Q: The target is Stage V sporulation protein S from Bacillales.

Its sequence is: MLLFESYFYLALARFLKGRPFSKIAPSLGNKMAETTFALNASEKEALMGISQAIHLMSRYTFWESQCLVKAIAAMKMLERRQIESTLYLGTAKDEKGEFIAHAWLRSGPFYVTGSEGMERFTVVNKFAKRIESGM

The starting minibinder is: MRRYERQAEELIRLSERLIRESDNPMIIRVSREMLAYAKIDLRRVRRFRRRLDGGERLGEEEMRKARRIGNQLDVFRWAALSWLN

Here is the predicted structure of the unmutated complex.
């Protein structure tokens, strides 16, 4: 179940990445905000499962899944489950001095995608995807 | 290849606009780095394109490098566009 869903959302995320940013930006959430770091035990299994499914499925797609695509896919899968998340965009210089960028997704204390090496990046943008209260 | 070339050209324009128009020192500093990066990658992508136009076949590793350039440009572009809105 999760593997098929992750394949679908990886494909959708790849398509959305190619759309005009102005059309995608509202779906990313609140600019320069963060969601809670507090652990929600009821969400932990879903977070771990989605992280594992995206990591595994991205190896088997016929297209190369990049960090931005993985983060968007995870965000959409979490949104579908009423789980909030924060998308980060960061920059760093690699060991050769070249300027590089990375995108990753966090929910609660758990880094769902892109956690490897993220600590060396400086956050330059972040987007908090909160679940609408219906208020 | 031409898609990546256009992406690099766009990032150059966005970076120059941010440097010119922003009053946020962090945005200006990052934009100068993005501009320098985009100019370097534009030359790399144009070199790949010229080799392909000349009939040369790029290896798998070279194609992966080109795709990684495109992926980096996408993240930088999203950052720049978010600052301009």
């Amino acid at each position: 179940m999760l593997l098929f869903e992750s394949y679908f959302y990886l494909a959708l995320a790849r398509f959305l990445k190619g759309r005009p940013f102005s059309k995608i930006a509202p779906s990313l959430g609140n600019k320069m905000a963060e969601t809670t770091f507090a652990l929600n035990a009821s969400e932990k299994e879903a977070l771990m499962g989605i992280s594992q499914a995206i990591h595994l499925m991205s190896r088997y797609t016929f297209w190369e899944s990049q960090c931005l695509v993985k983060a968007i896919a995870a965000m959409k899968m979490l949104e579908r489950r009423q789980i909030e998340s924060t998308l980060y965009l960061g920059t760093a210089k690699d060991e050769k001095g070249e300027f590089i960028a990375h995108a990753w997704l966090r929910s609660g204390p758990f880094y769902v995608t892109g956690s490897e090496g993220m600590e060396r990046f400086t956050v330059v943008n972040k987007f908090a995807k909160r679940i609408e209260s219906g208020m | 290849m031409r898609r990546y070339e256009r992406q690099a050209e766009e990032l150059i324009r966005l970076s120059e606009r941010l440097i010119r128009e922003s009053d946020n020192p962090m945005i200006i500093r990052v934009s100068r780095e993005m501009l320098a990066y985009a100019k370097i990658d534009l030359r790399r992508v144009r070199r790949f394109r010229r080799r392909l136009d000349g009939g040369e076949r790029l290896g798998e590793e070279e194609m992966r490098k080109a795709r990684r350039i495109g992926n980096q440009l996408d993240v930088f572009r999203w950052a720049a566009l978010s600052w301009l809105n």

All structures and binding outcomes here are computational predictions, with no measurements behind them.

The first mutant has R44K, V75L and F76I. Binder R44 forms a salt bridge with target E98, V75 touches target L68, L89 and A101, and F76 lies against target F99, I100 and A101. What happens?

A: It scores below the start, which remains the working design. K44 loses the bridge, L75 trades target L89 for H102, and I76 keeps only F99. Losing the broad aromatic ring may matter, though the edits aren't separated.

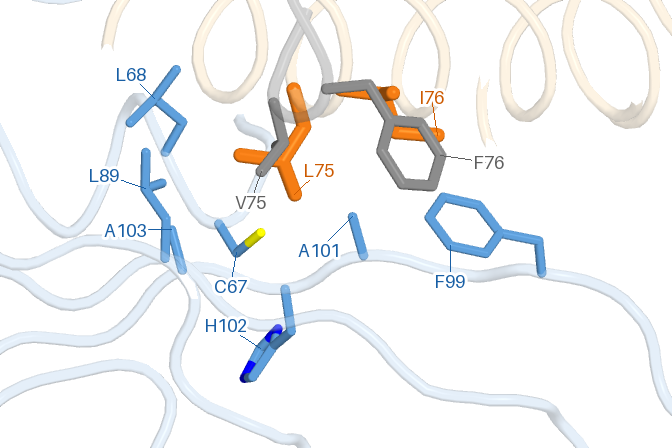
V75L and F76I near target L68, L89, F99 and A101, with old side chains gray, new ones orange and target residues blue. Only one of the repeated predictions is pictured each time, with dashes for its possible hydrogen bonds; some don't hold up in repeat predictions, and the text doesn't count them.

Q: What about R3F, E33D and D74N? Binder R3 has no steady contact, while E33 and D74 form salt bridges with target K93 and K17, respectively.

A: The set is predicted to be deleterious. D33 keeps its bridge, but neutral N74 merely rests against target K17, so the missing charge pair is a plausible cause.

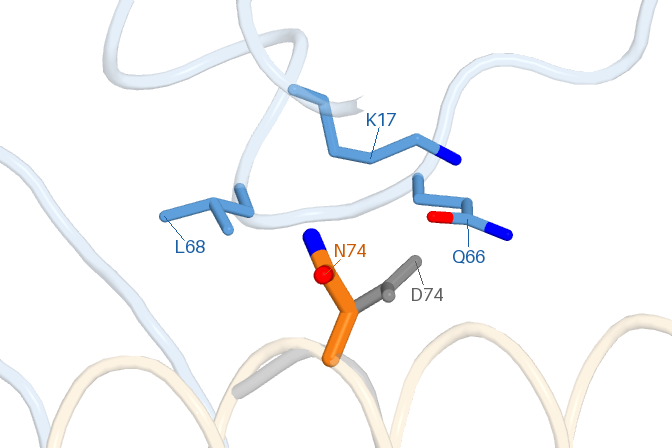
D74N beside target K17, Q66 and L68.

Q: How do R3M, M26G and R77D fare? Binder M26 only grazes target V124, as R77 does target K17.

A: This mutant underperforms in silico. None of the new residues holds a target contact. Glycine may destabilize the binder's second helix, and reversing the charge at 77 could also cost something.

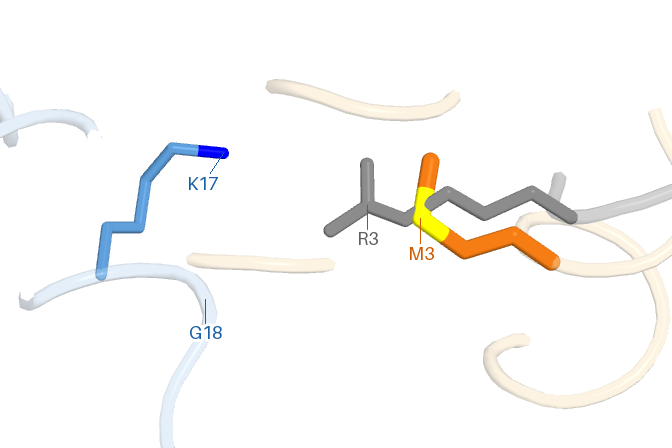
R3M with target K17 and G18.

Q: Next come E33L, R44K and Q72N. Two alter the salt-bridge partners of target K93 and E98, while binder Q72 touches target I100 and A101 and hydrogen-bonds to the latter's backbone. What is the result?

A: They are predicted to be neutral together and aren't carried forward. L33 loses its bridge but still touches target F99, K44 retains its bridge this time, and N72 preserves the backbone bond.

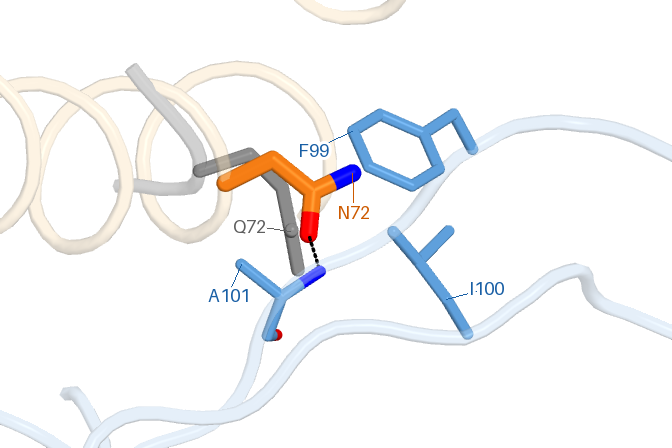
Q72N along target F99, I100 and A101.

Q: And R3E, E60K and W83F? Of these binder residues, only W83 has steady partners, target V124 and N125.

A: The mutant scores about level with the working design, which stays. F83 touches only V124, suggesting that a smaller ring can suffice here.

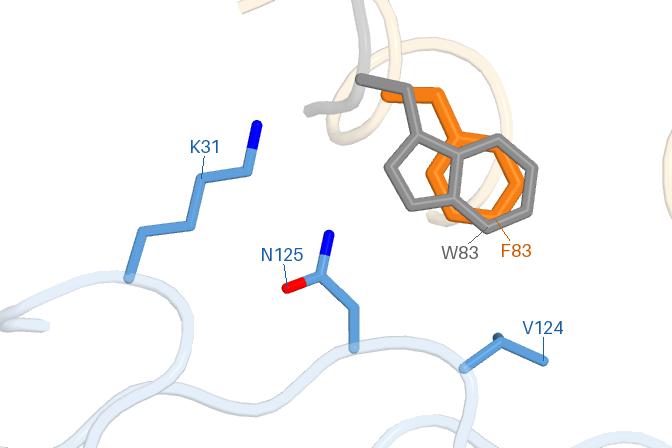
W83F near target K31, V124 and N125.

Q: What does E33V do alone? The glutamate pairs with target K93 and leans on target F99.

A: It is predicted to diminish binding sharply. V33 still touches F99, but the bridge disappears, along with contacts from binder M34 to target F99 and binder S82 to target F127. The mutant containing E33L tolerates losing that bridge, so valine's branched shape, poorly suited to helices, may contribute.

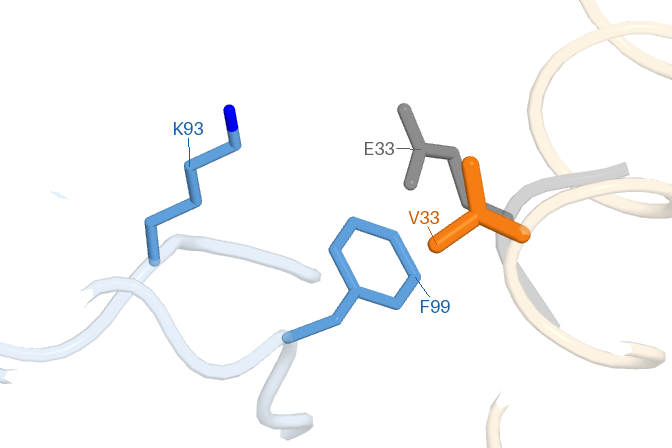
E33V beside target K93 and F99.

Q: Binder N71 touches and hydrogen-bonds to target Q66. Does N71D change anything?

A: The predicted effect is neutral, so N71 stays. Aspartate has nearly the same shape and keeps both interactions.

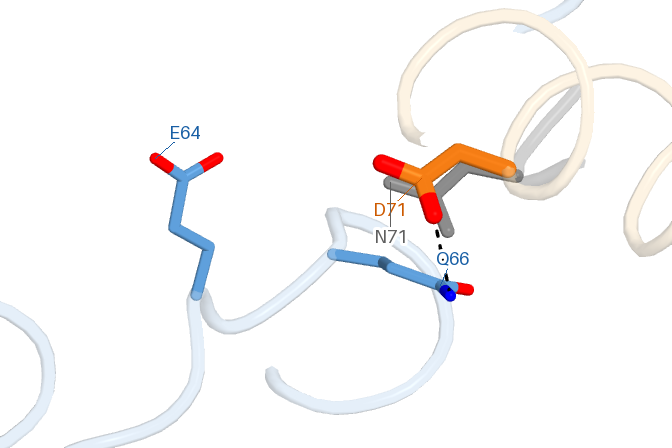
N71D with target E64 and Q66.

Q: Consider V30M, F76V and N85W. Binder V30 and F76 both contact target F99, and N85 makes a backbone hydrogen bond with target K31. How does this compare?

A: It is a poorer predicted binder. W85 spreads over target F21, A25, P26 and K31, but M30 leaves F99, and V76 loses target I100 and A101. Thinner packing there probably outweighs the added contact at the binder's tail.

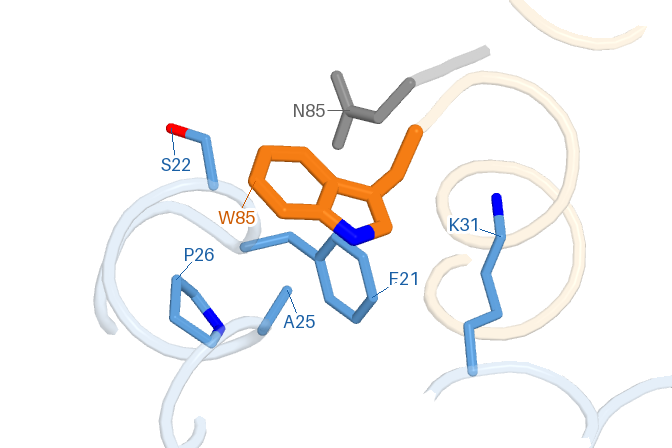
N85W near target F21, A25, P26 and K31.

Q: What of V30Y, V75I and A79Y? Binder V30 meets target F99, V75 sits among target L68, L89 and A101, and A79 just brushes target L89, V124 and N125.

A: The combination scores below the working design. Y79 makes broad contact and hydrogen-bonds to the backbone of target G90 and H102, yet binder S82 and N85 lose links to target F127 and K31, respectively. The added bulk may displace the end of the helix.

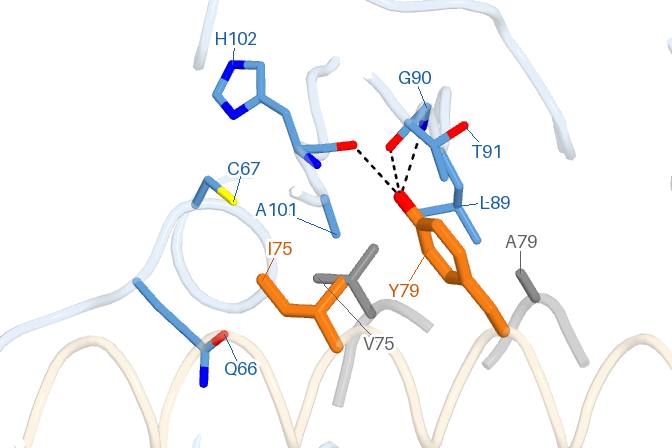
A79Y and V75I among target Q66, L89, G90, A101 and H102.

Q: Suppose the binder's partner for target Q66 becomes aromatic, with N71Y?

A: It performs about the same in silico and isn't kept. Y71 lies against target E64 and Q66 and hydrogen-bonds to the E64 backbone, so this position seems accommodating.

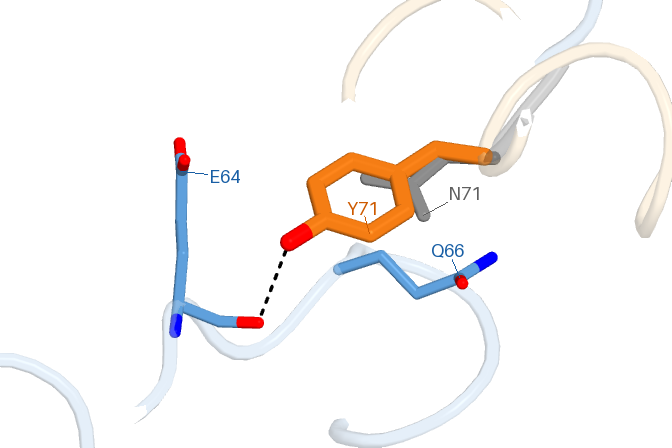
N71Y beside target E64 and Q66.

Q: How about E33V, Y37F and D74V? Binder E33 and D74 pair with target K93 and K17, while Y37 hardly reaches target F99.

A: This mutant underperforms heavily in silico. F37 gains contact with target E98 and F99, but both salt bridges vanish. E33V alone already causes a large drop, leaving the other edits' share unclear.

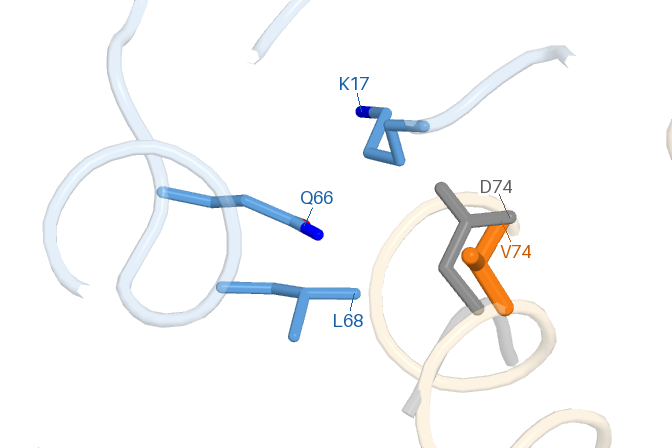
D74V near target K17, Q66 and L68.

Q: Now take M34E, Q72M and W78F. Binder M34 touches target F99, Q72 bonds to the target A101 backbone, and W78 nestles among target F21, I24, L28, L68 and I72. What follows?

A: It is a far poorer predicted binder. F78 retains the same partners, but E34 loses contact and M72 gives up the backbone bond. Those losses seem the likelier causes, since glutamate suits a nonpolar surface poorly and methionine lacks glutamine's polar tip.

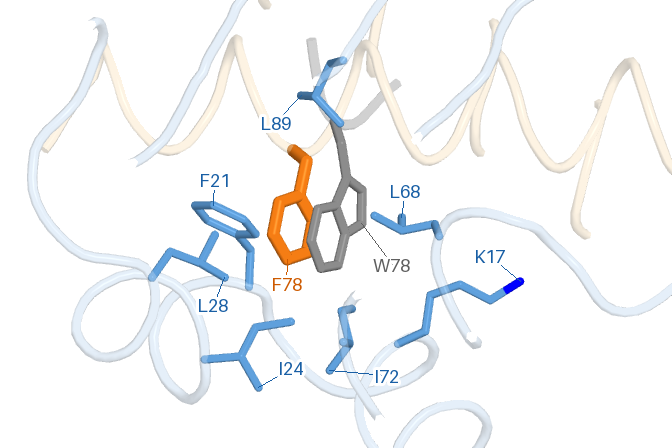
W78F among target F21, I24, L28, L68 and I72.

Q: Binder R77 only skims target K17. What does R77W do by itself?

A: It is predicted to be deleterious. W77 finds no lasting partner, and so small a change in contacts doesn't explain the drop.

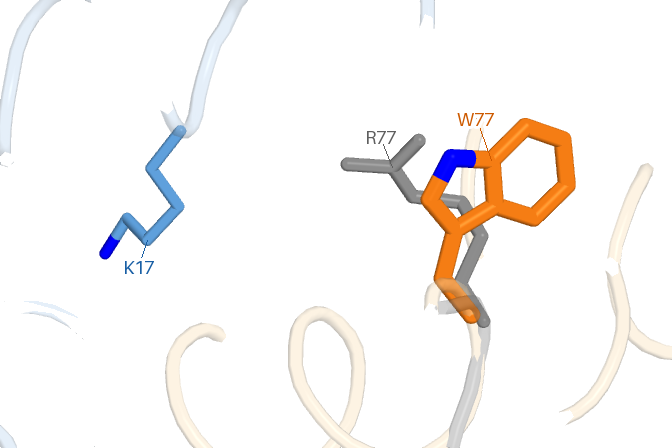
R77W beside target K17.

Q: And Y37Q, replacing the tyrosine that scarcely meets target F99?

A: That edit is predicted to boost binding and enters the working design. Q37 fits against target E98 and F99, hydrogen-bonding to E98 and the F99 backbone. Its flexible amide apparently reaches polar groups the ring cannot, even though binder D41 now sits near the like-charged E98.

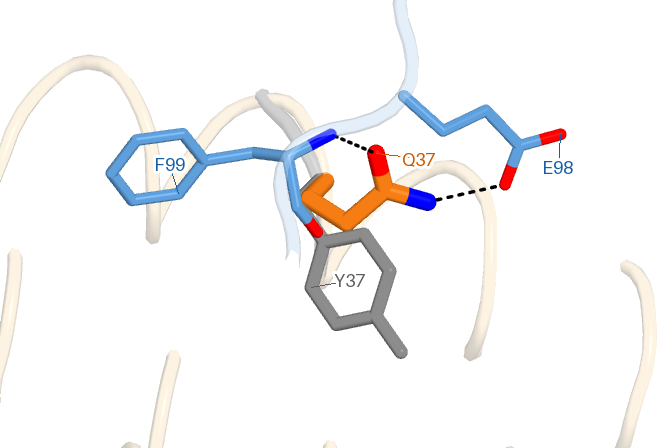
Y37Q with target E98 and F99.

Q: On that background, what do R2K, Q72D and A79I do? Binder R2 has no steady partner, Q72 bonds to target A101, and A79 lightly touches target L89, V124 and N125.

A: The mutant outperforms the working design in silico, and all three edits carry forward. D72 keeps the backbone bond, I79 presses against L89 and V124, and binder V75 also picks up L89. Snugger nonpolar packing could explain this, but no edit is isolated.

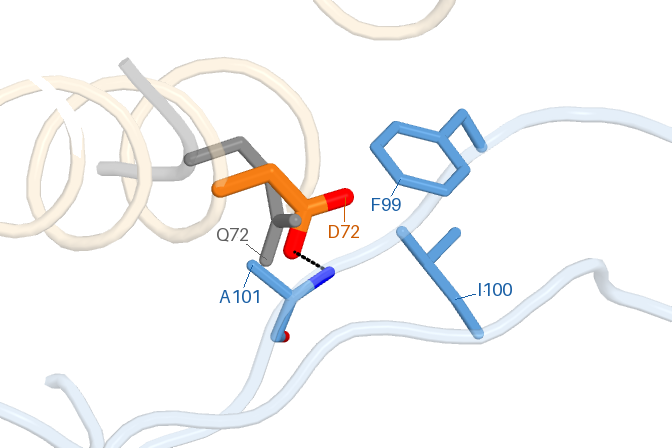
Q72D along target F99, I100 and A101.

Q: From there, how do D72E, F76V and I79W fare? Binder D72 and I79 have those contacts, and F76 now spans target T91, F99, I100 and A101.

A: They score far below the working design. E72 loses the backbone bond, V76 reaches only F99, and W79 leaves target L89 while bonding to the target V124 backbone. Too little bulk at 76 and too much at 79 may both spoil the fit.

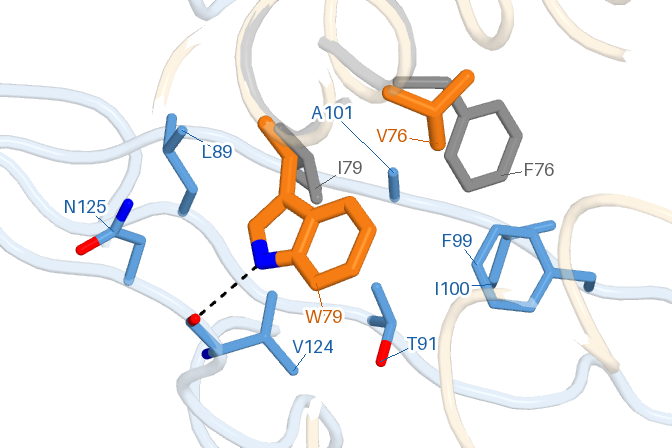
I79W and F76V near target L89, F99, A101 and V124.

Q: What about R68D, D72S and L81A? Binder R68 lacks a steady contact, D72 engages target I100 and A101, and L81 rests on target F21.

A: The set is predicted to be neutral, leaving the working design unchanged. Binder A81 still touches F21, and S72 loses I100 but keeps the A101 backbone bond. That bond may matter more than charge at 72.

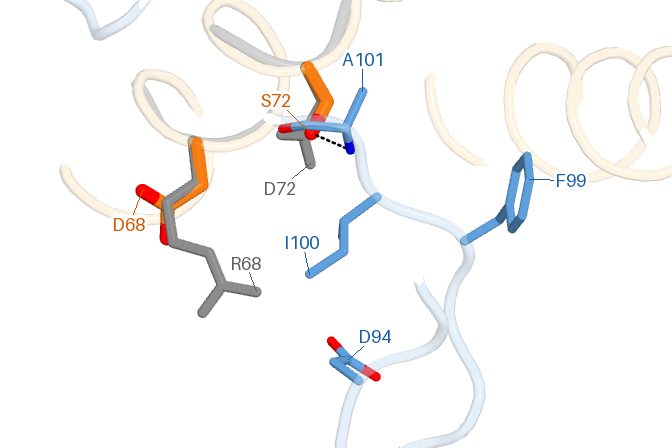
D72S and R68D near target D94, I100 and A101.

Q: What happens with V30W, N71F and W78S? Binder V30 touches target F99, N71 meets target Q66 and the C67 backbone, and W78 occupies the pocket around target F21 and L68.

A: Predicted binding falls steeply. The mutant cannot be placed reliably on the target, so its contacts are unknown. Small, polar serine might leave the hydrophobic pocket unfilled, though either new ring could also interfere.

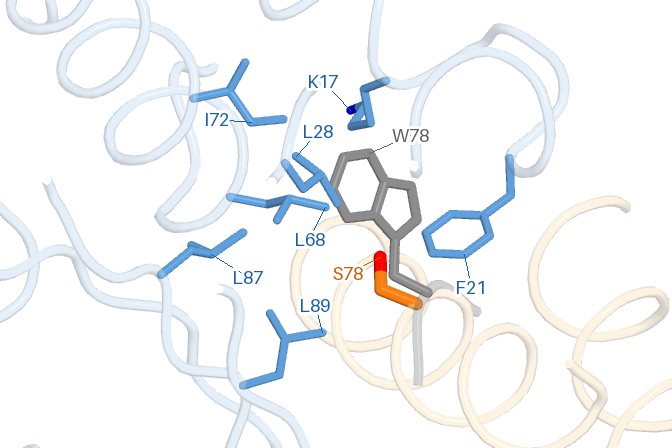
W78S, overlaid on the working design's pose, with target F21, L28, L68 and L89.

Q: And R44Y, W78L and I79A? Binder R44 pairs with target E98, W78 fills that same pocket, and I79 contacts target L89 and V124.

A: Together they are predicted to be beneficial, giving a new working design. L78 keeps most pocket contacts, exchanging target I72 for L89, while Y44 and A79 make only glancing contact. Binder N71 and R77 gain hydrogen bonds to the backbone of target A101 and R19, respectively. Smaller side chains at 78 and 79 may let the helix settle differently, but the credit belongs to the set.

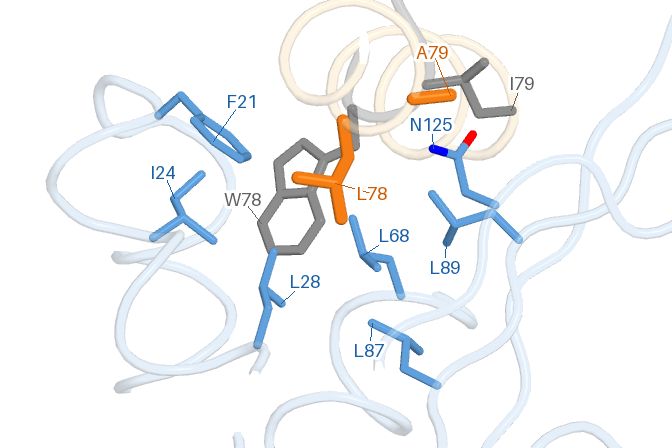
W78L and I79A among target F21, I24, L28, L68 and L89.

Q: Which design is best overall?

A: The one carrying R2K, Y37Q, R44Y, Q72D and W78L, with position 79 back to alanine. It scores far above the start and has a confidently predicted interface.

Its sequence is: MKRYERQAEELIRLSERLIRESDNPMIIRVSREMLAQAKIDLRYVRRFRRRLDGGERLGEEEMRKARRIGNDLDVFRLAALSWLN

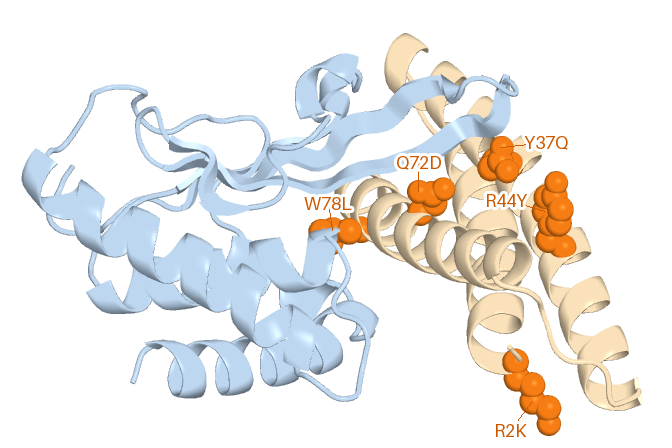
The final complex, with the target pale blue, the binder pale orange and side chains that differ from the start as orange spheres.

Q: What does this target want from a binder?

A: The predictions favor a nonpolar face on the binder's third helix: valine at 75, phenylalanine at 76 across target F99 to A101, and a hydrophobic residue at 78 in the pocket around target F21 and L68. The best combination pairs leucine at 78 with alanine at 79. On the second helix, V30 and M34 add packing against target F99.

Around that face, they favor glutamine at 37 for hydrogen bonds to target E98 and F99, a polar residue at 72 that reaches the target A101 backbone, and E33 and D74 opposite target K93 and K17. Arginine at 77 is worth retaining, while binder position 71 tolerates variety and the salt bridge from 44 appears dispensable.

The clearest edits to avoid are E33V and R77W. With less certainty, because they appear only alongside other edits, the predictions also disfavor smaller branched residues at 76, large aromatics at 79, serine at 78 and losing the negative charge at 74.